# Substitutions in a nanobody modelled against RidA

The target was the enamine deaminase RidA (YjgF/YER057c/UK114 family) from Actinomycetota.

Target sequence: MSDWVSFRPPGTPHPFALAIASDQAVFVSGLSGHDPETGELPDDIPAQARQAMLNLKASLEASGSSLDEIVWFHPYVTKREYALEMDEVIKEFIGEIPPASGALVICDLAFPGMRLEFEAVAVKGARRVAHPANG

Starting nanobody, numbered sequentially along the chain: QVQLVESGGGLVQAGGSLRLSCAASGYISDDTVLGWFRQAPGKEREGVAAMDYDGDGKLYADSVKGRFTISRDKGKNTVYLQMDSLKPEDTATYYCAAITVTEHYVLKFQWGQGTQVTVSS

The predicted pose of the binder on its target:
């Protein structure tokens, strides 16, 4: 039986964490493209998506996991037309064999200026492989 | 504002053991996660082990599980990484980090300078 470590924001009673992790898996709450040092949010889609992927990568690494171990990935956008530029950046980080995802969700997001956020589930020891029929 | 200094690295034969230390100076808040990371030449930095402030929750990368142990001595303000059954693929620069969550729900890292571990076959 493994403990699950909760990464919570400091000084807040909010009933949710940035991530929860065990030796088996990591569940990461939706991550924005805010710069962790400055708190700034980039103005354009590729820049927000890149920083959001870097923030996701950092959260997985802090939990003993990696982007390669992602099995579920779900993007949220504030406008449908953001998807193409966002997807190009995601592909750069995730690579050729994608994780599972839900449908693209179009919604309002928590902080001013956000155009996207990403949530993910990683399973430790997992490796995404191509289905043999596709090859 | 914390400063982290790693020590204890060196050259060791495969199957051997090393214990890394990370001395912290300055304030560490009780919502801080303490961790060890490593980076081999030509590769990206990867997380190795992490623990919450009180040491009740510990996390390990799959590649080191059962071989490495993270621990802490609050009195000495020091974090340790005990590395047993070392393999050549464990060769890397090892970094200590203090990790906090920002008000925008992203992680912020304070890094040490690193210590080299070389495992020979």
């Amino acid at each position: 039986m493994s403990d699950w470590v909760s990464f919570r924001p400091p000084g807040t009673p909010h009933p949710f964490a940035l991530a929860i992790a065990s030796d088996q898996a990591v569940f990461v709450s939706g991550l924005s493209g805010h710069d962790p040092e400055t708190g700034e949010l980039p103005d354009d889609i590729p820049a927000q998506a890149r920083q959001a992927m870097l923030n996701l990568k950092a959260s997985l690494e802090a939990s003993g996991s990696s982007l390669d171990e992602i099995v579920w990935f779900h993007p949220y956008v504030t406008k449908r037309e953001y998807a193409l530029e966002m997807d190009e950046v995601i592909k750069e980080f995730i690579g050729e064999i994608p994780p599972a995802s839900g449908a693209l969700v179009i919604c309002d997001l928590a902080f001013p200026g956000m155009r996207l956020e990403f949530e993910a589930v990683a399973v430790k020891g997992a490796r995404r492989v191509a289905h043999p029929a596709n090859g | 504002q914390v400063q982290l200094v790693e020590s204890g690295g060196g050259l060791v034969q495969a199957g051997g053991s090393l214990r890394l230390s990370c001395a912290a100076s300055g304030y560490i808040s009780d919502d801080t996660v303490l961790g060890w990371f490593r980076q081999a030449p030509g590769k990206e930095r990867e997380g190795v082990a992490a623990m919450d402030y009180d040491g009740d929750g510990k996390l390990y990368a799959d590649s080191v599980k059962g071989r490495f142990t993270i621990s802490r001595d609050k009195g000495k303000n020091t974090v340790y990484l005990q590395m047993d059954s070392l393999k050549p693929e464990d060769t890397a620069t090892y970094y200590c980090a203090a990790i906090t969550v920002t008000e925008h729900y992203v992680l912020k890292f304070q890094w040490g300078q690193g210590t080299q571990v070389t495992v020979s076959s």

Every structure and binding outcome described here came from computation rather than experiment.

## 1. V33F/V106P/L107S

In CDR1, Val33 touched target Phe7. In CDR3, Val106 lay against target Pro36 and Asn55, and Leu107 against target Leu18 and Ser59. The mutant was a far poorer predicted binder, so the starting sequence remained the working design. No reliable complex emerged. Proline may have distorted CDR3, or serine may have removed needed hydrophobic bulk.

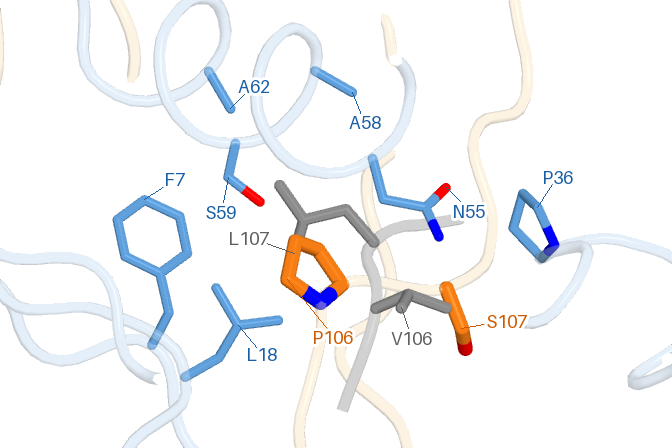
V106P and L107S, overlaid on the earlier pose near target Leu18, Pro36 and Asn55, with old side chains gray, new ones orange and target residues blue. The close-ups each come from a single predicted structure, whose polar contacts are dashed; a bond that most other predictions lack is treated as absent in the text.

## 2. D30S/Y105F/L107I

Asp30 in CDR1 had no stable contact, Tyr105 in CDR3 rested on target Pro9 and Phe16, and Leu107 met target Leu18 and Ser59. This mutant outperformed in silico and became the working design. Ser30 made a backbone hydrogen bond with target Arg8, which also formed a salt bridge with binder Asp31. Phe105 kept the tyrosine's partners, while Ile107 added target Phe7 and Ala58. Fuller nonpolar packing probably helped, although no substitution could be credited individually.

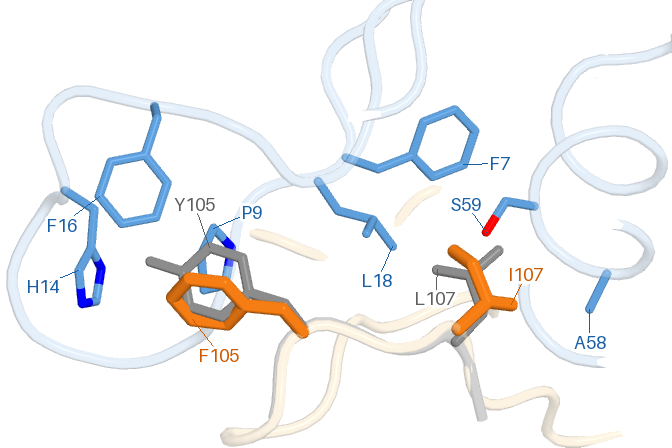
Y105F and L107I beside target Phe7, Pro9, Phe16 and Leu18.

## 3. G57D/L59I/F105Y

In CDR2, Gly57 grazed target Asp3 and Val5, while Leu59 contacted target Val5, Ala21, Ser22 and Ser63. Phe105 sat on target Pro9 and Phe16. These substitutions were predicted to impair binding severely and were dropped. Asp57 found no partner, Ile59 only brushed the target, and Tyr105 shifted to target Pro13, His14 and Phe111. The salt bridge to target Arg8 also vanished, suggesting a broadly disturbed fit.

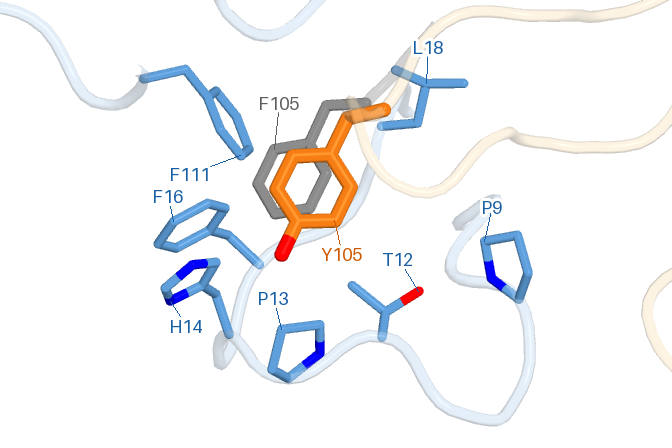
F105Y among target Pro9, Pro13, His14, Phe16 and Phe111.

## 4. V33F

Val33 now touched both Val5 and Phe7 on a target strand. The mutant was a better predicted binder and became the working design. Phe33 kept both partners, and its larger ring probably covered this hydrophobic patch more fully. Binder Leu59 also reached target Phe7, although Asp31 lost its salt bridge. In hindsight, the CDR3 substitutions were the likelier problem in mutant 1.

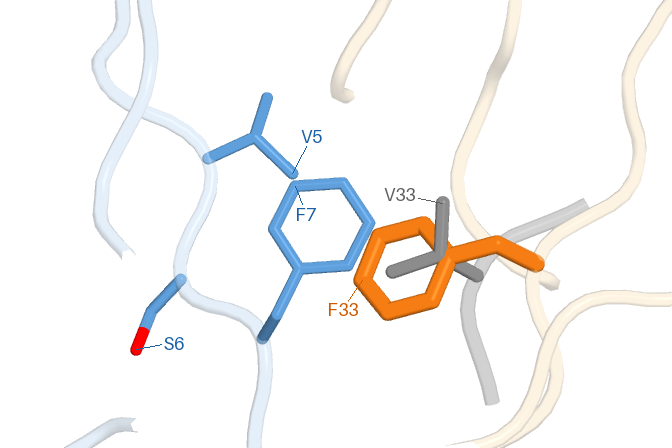
V33F next to target Val5, Ser6 and Phe7.

## 5. F33Y/V101Q/I107F

Phe33 covered target Val5 and Phe7. Val101 in CDR3 contacted target Phe7, Arg8, Pro9 and Leu18, and Ile107 met target Leu18, Ala58 and Ser59. The mutant underperformed badly in silico and was set aside. Tyr33 and Gln101 hydrogen-bonded to the target backbone, but Tyr33 lost target Val5, and Gln101 lost target Phe7 and Pro9. Phe107 exchanged target Ala58 for Phe7 and Ala62. The polar bonds apparently did not repay the altered packing.

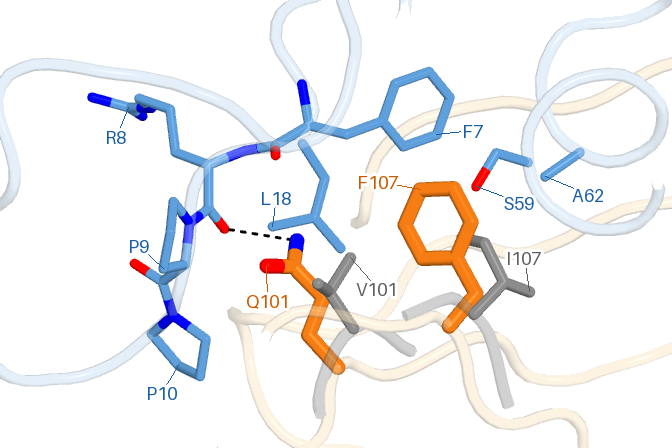
V101Q and I107F near target Phe7, Arg8, Leu18 and Ala62.

## 6. T32N/L59V/H104N

Thr32 in CDR1 had no lasting contact. Leu59 spanned target Val5, Phe7, Ala21, Ser22 and Ser63, and His104 in CDR3 touched target His34, Gly39 and Phe111. Predicted binding was essentially unchanged, and the working design stood. Asn32 stayed free, Val59 lost only target Phe7, and Asn104 kept only target His34. The lost contacts may have been dispensable, or offset by a backbone hydrogen bond gained between binder Tyr60 and target Asp23.

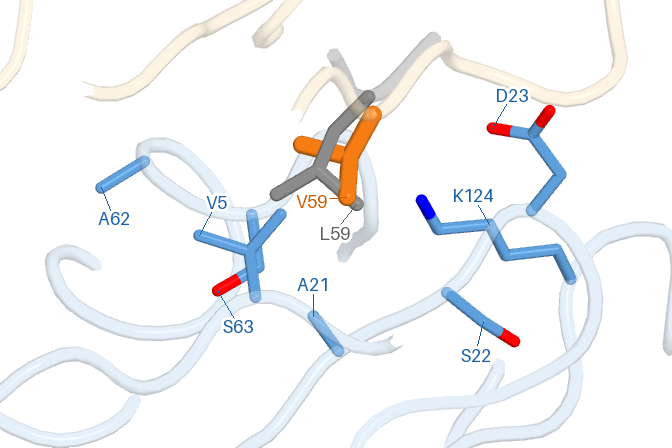
L59V beside target Val5, Ala21, Ser22 and Ser63.

## 7. D31I/V106L/F109M

Asp31 touched target Pro10, Val106 met target Pro36 and Asn55, and Phe109 in CDR3 lay on Ala58 and Ala62 of a target helix. The result was a much poorer predicted binder, which was discarded. Leu106 added target Leu31 and His34, but Ile31 lost contact and Met109 left the helix. A salt bridge from binder Arg45 to target Glu61 also disappeared. Flexible methionine may have covered the small alanines less well than a flat ring.

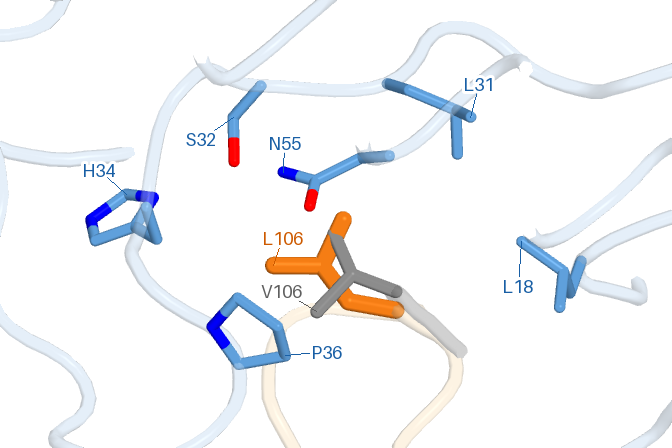
V106L among target Leu31, His34, Pro36 and Asn55.

## 8. L59T/V101N/K108Y

Leu59 and Val101 both contacted the patch around target Phe7, while Lys108 in CDR3 formed a salt bridge with target Glu37. A severe impairment of binding was predicted, and none of the substitutions was kept. The mutant could not be placed reliably on the target. Added polarity at two hydrophobic contacts and the loss of a charge pair were both plausible causes.

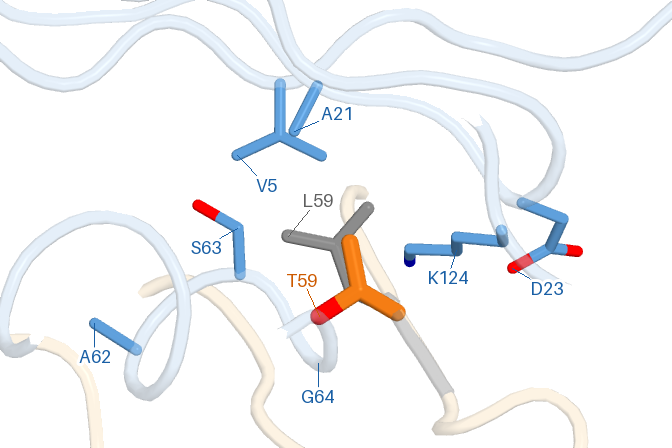
L59T, overlaid on the earlier pose near target Val5, Ala21 and Ser63.

## 9. K58Q

Lys58 in CDR2 made only glancing contact with target Val5 and Asp23. The mutant performed about equally in silico and was not adopted. Gln58 still brushed target Val5, suggesting that this peripheral position did not need a positive charge.

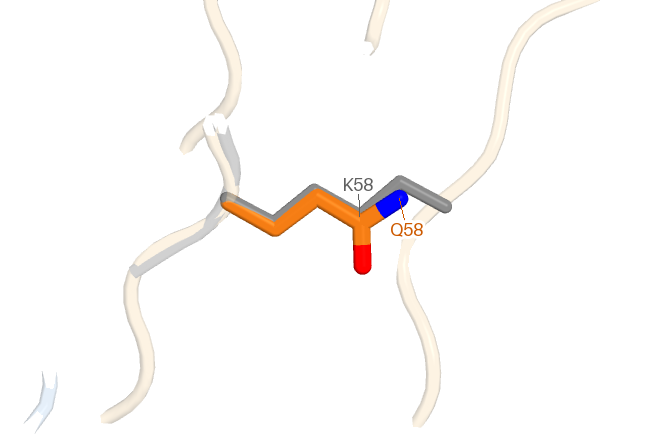
K58Q, with no target residue close enough to be drawn.

## 10. F33Y/L59P/V106H

Phe33 and Leu59 shared target Val5 and Phe7, and Val106 rested against target Pro36 and Asn55. Far poorer predicted binding left the working design in place. No dependable pose was obtained. Proline, lacking a backbone NH, may have disrupted the nanobody's own strand, though either polar ring could also have fitted poorly.

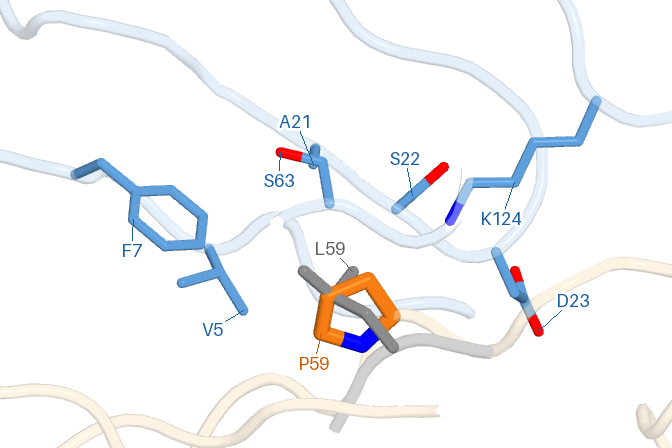
L59P near target Val5, Phe7, Ala21 and Ser63.

## 11. F33I/D56Q/I107L

Phe33 lay on target Val5 and Phe7, Asp56 in CDR2 grazed target Asp3, and Ile107 contacted target Leu18, Ala58 and Ser59. This mutant underperformed in silico and was dropped. Neither Ile33 nor Gln56 held a contact, Leu107 lost target Ala58, and binder Val101 slipped off target Phe7 and Arg8. Side-chain shape seemed to matter here as well as hydrophobicity.

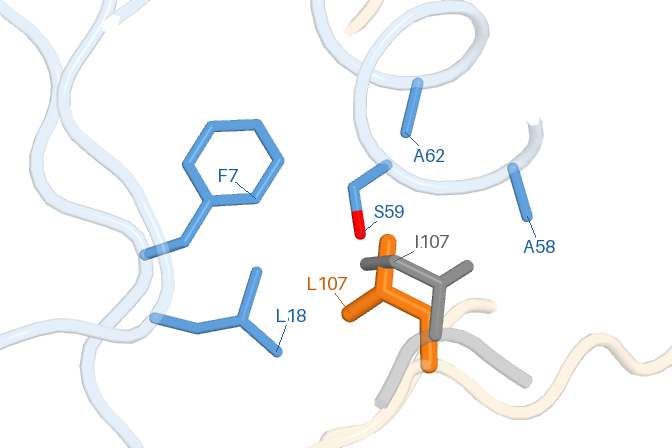
I107L beside target Phe7, Leu18, Ala58 and Ser59.

## 12. F105M/V106I/F109L

Phe105 nestled among target Pro9, His14, Phe16, Ala17 and Leu18. Val106 touched target Pro36 and Asn55, and Phe109 covered target Ala58 and Ala62. The substitutions were predicted to impair binding and were not retained. Ile106 kept both partners, but Met105 lost target His14, Leu109 barely reached the helix, and binder Lys108 stopped packing against target Glu37. Removing the two aromatic rings was the likeliest cost.

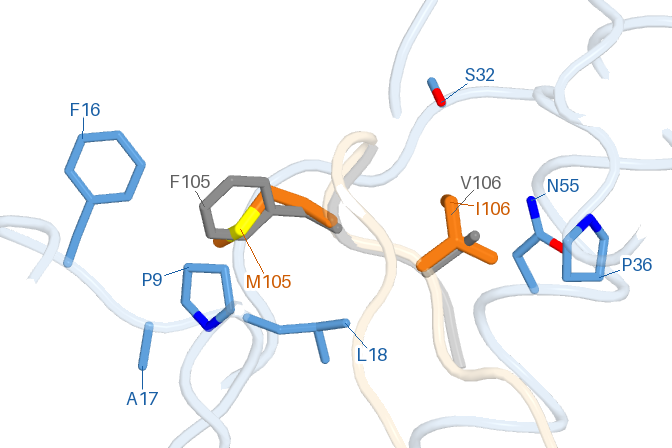
F105M and V106I near target Pro9, Phe16, Pro36 and Asn55.

## 13. D52E/D56E/L59V

In CDR2, Asp52 had no steady partner, Asp56 skimmed target Asp3, and Leu59 contacted target Val5, Phe7, Ala21, Ser22 and Ser63. The combination was predicted to improve binding and became the working design. Glu52 just reached target Val5, Glu56 made no contact, and Val59 kept only target Val5 and Ser63. These contacts did not explain the gain, and L59V had also appeared in the neutral mutant 6.

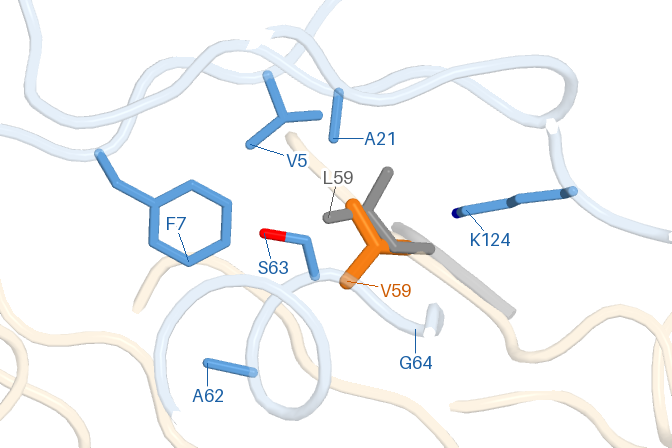
L59V beside target Val5, Phe7, Ala21 and Ser63.

## 14. S29T/V106Q/F109Y

Ser29 in CDR1 brushed target Pro10, Val106 met target Pro36 and Asn55, and Phe109 lay on target Ala58 and Ala62. The mutant was a poorer predicted binder and was set aside. Gln106 hydrogen-bonded to target Ser32 and Asn55, and Tyr109 to the helix backbone, while Thr29 made no contact and binder Phe37 lost target Ala62. Burying the polar groups may have cost more than their bonds returned.

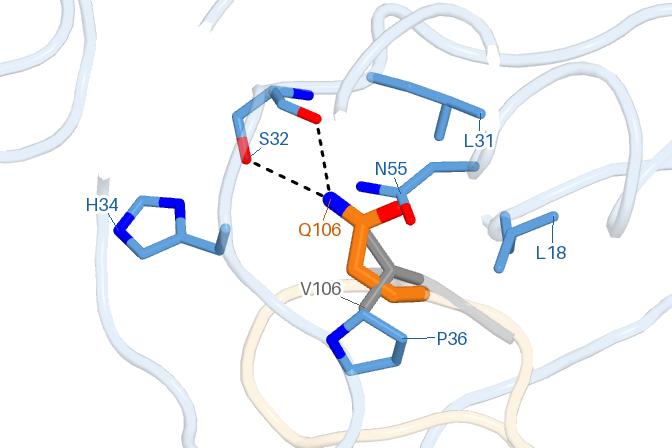
V106Q among target Ser32, His34, Pro36 and Asn55.

## 15. K108Y

Lys108 packed against target Glu37 and formed a salt bridge with it. This single substitution underperformed drastically in silico and was rejected. No credible complex was modelled, probably because bulky, neutral tyrosine could not replace the charge pair. K108Y alone might therefore have accounted for the result of mutant 8.

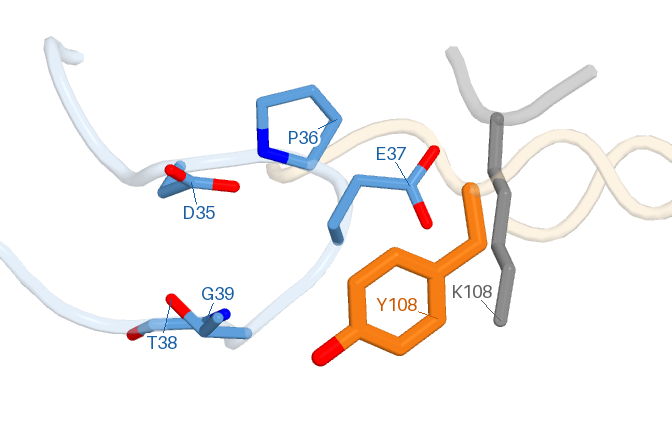
K108Y near target Asp35, Pro36, Glu37 and Thr38.

## The resulting design and the target's preferences

Mutant 13 was the best design overall. It carried D30S/V33F/D52E/D56E/L59V/Y105F/L107I, had a confidently modelled interface, and was a far better predicted binder than the start.

Final sequence: QVQLVESGGGLVQAGGSLRLSCAASGYISSDTFLGWFRQAPGKEREGVAAMEYDGEGKVYADSVKGRFTISRDKGKNTVYLQMDSLKPEDTATYYCAAITVTEHFVIKFQWGQGTQVTVSS

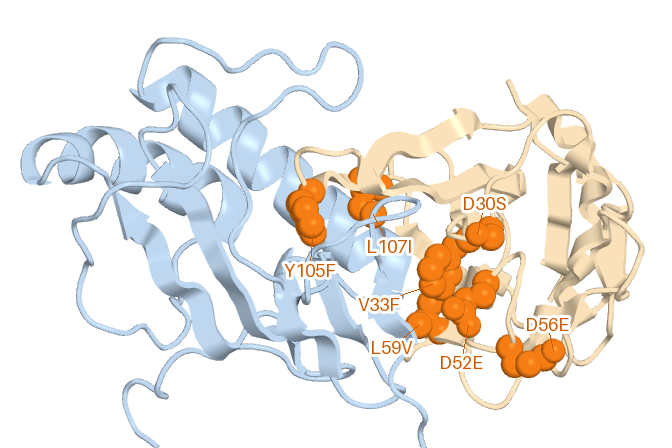
The whole final complex, with the target pale blue, the binder pale orange and side chains that differ from the start as orange spheres.

The predictions favored a mostly nonpolar binder surface over target Val5, Phe7, Pro9, Phe16 and Leu18, supplied by Phe33, Val101, Phe105 and Ile107. They also favored compact Val106 at target Pro36, the Phe109 ring over target Ala58 and Ala62, and Lys108 opposite target Glu37. Framework Phe37 and Glu44, never varied, met the target helix, with Glu44 pairing with target Lys57. Binder position 59 accepted leucine or valine, and positions 32, 58 and 104 appeared tolerant.

The predictions disfavored tyrosine in place of Lys108, as well as mutants that introduced proline, removed aromatic rings or put polar groups into the nonpolar contacts, even when hydrogen bonds formed. Only positions 33, 58 and 108 were tested singly, so the other preferences remained inferences from combined substitutions.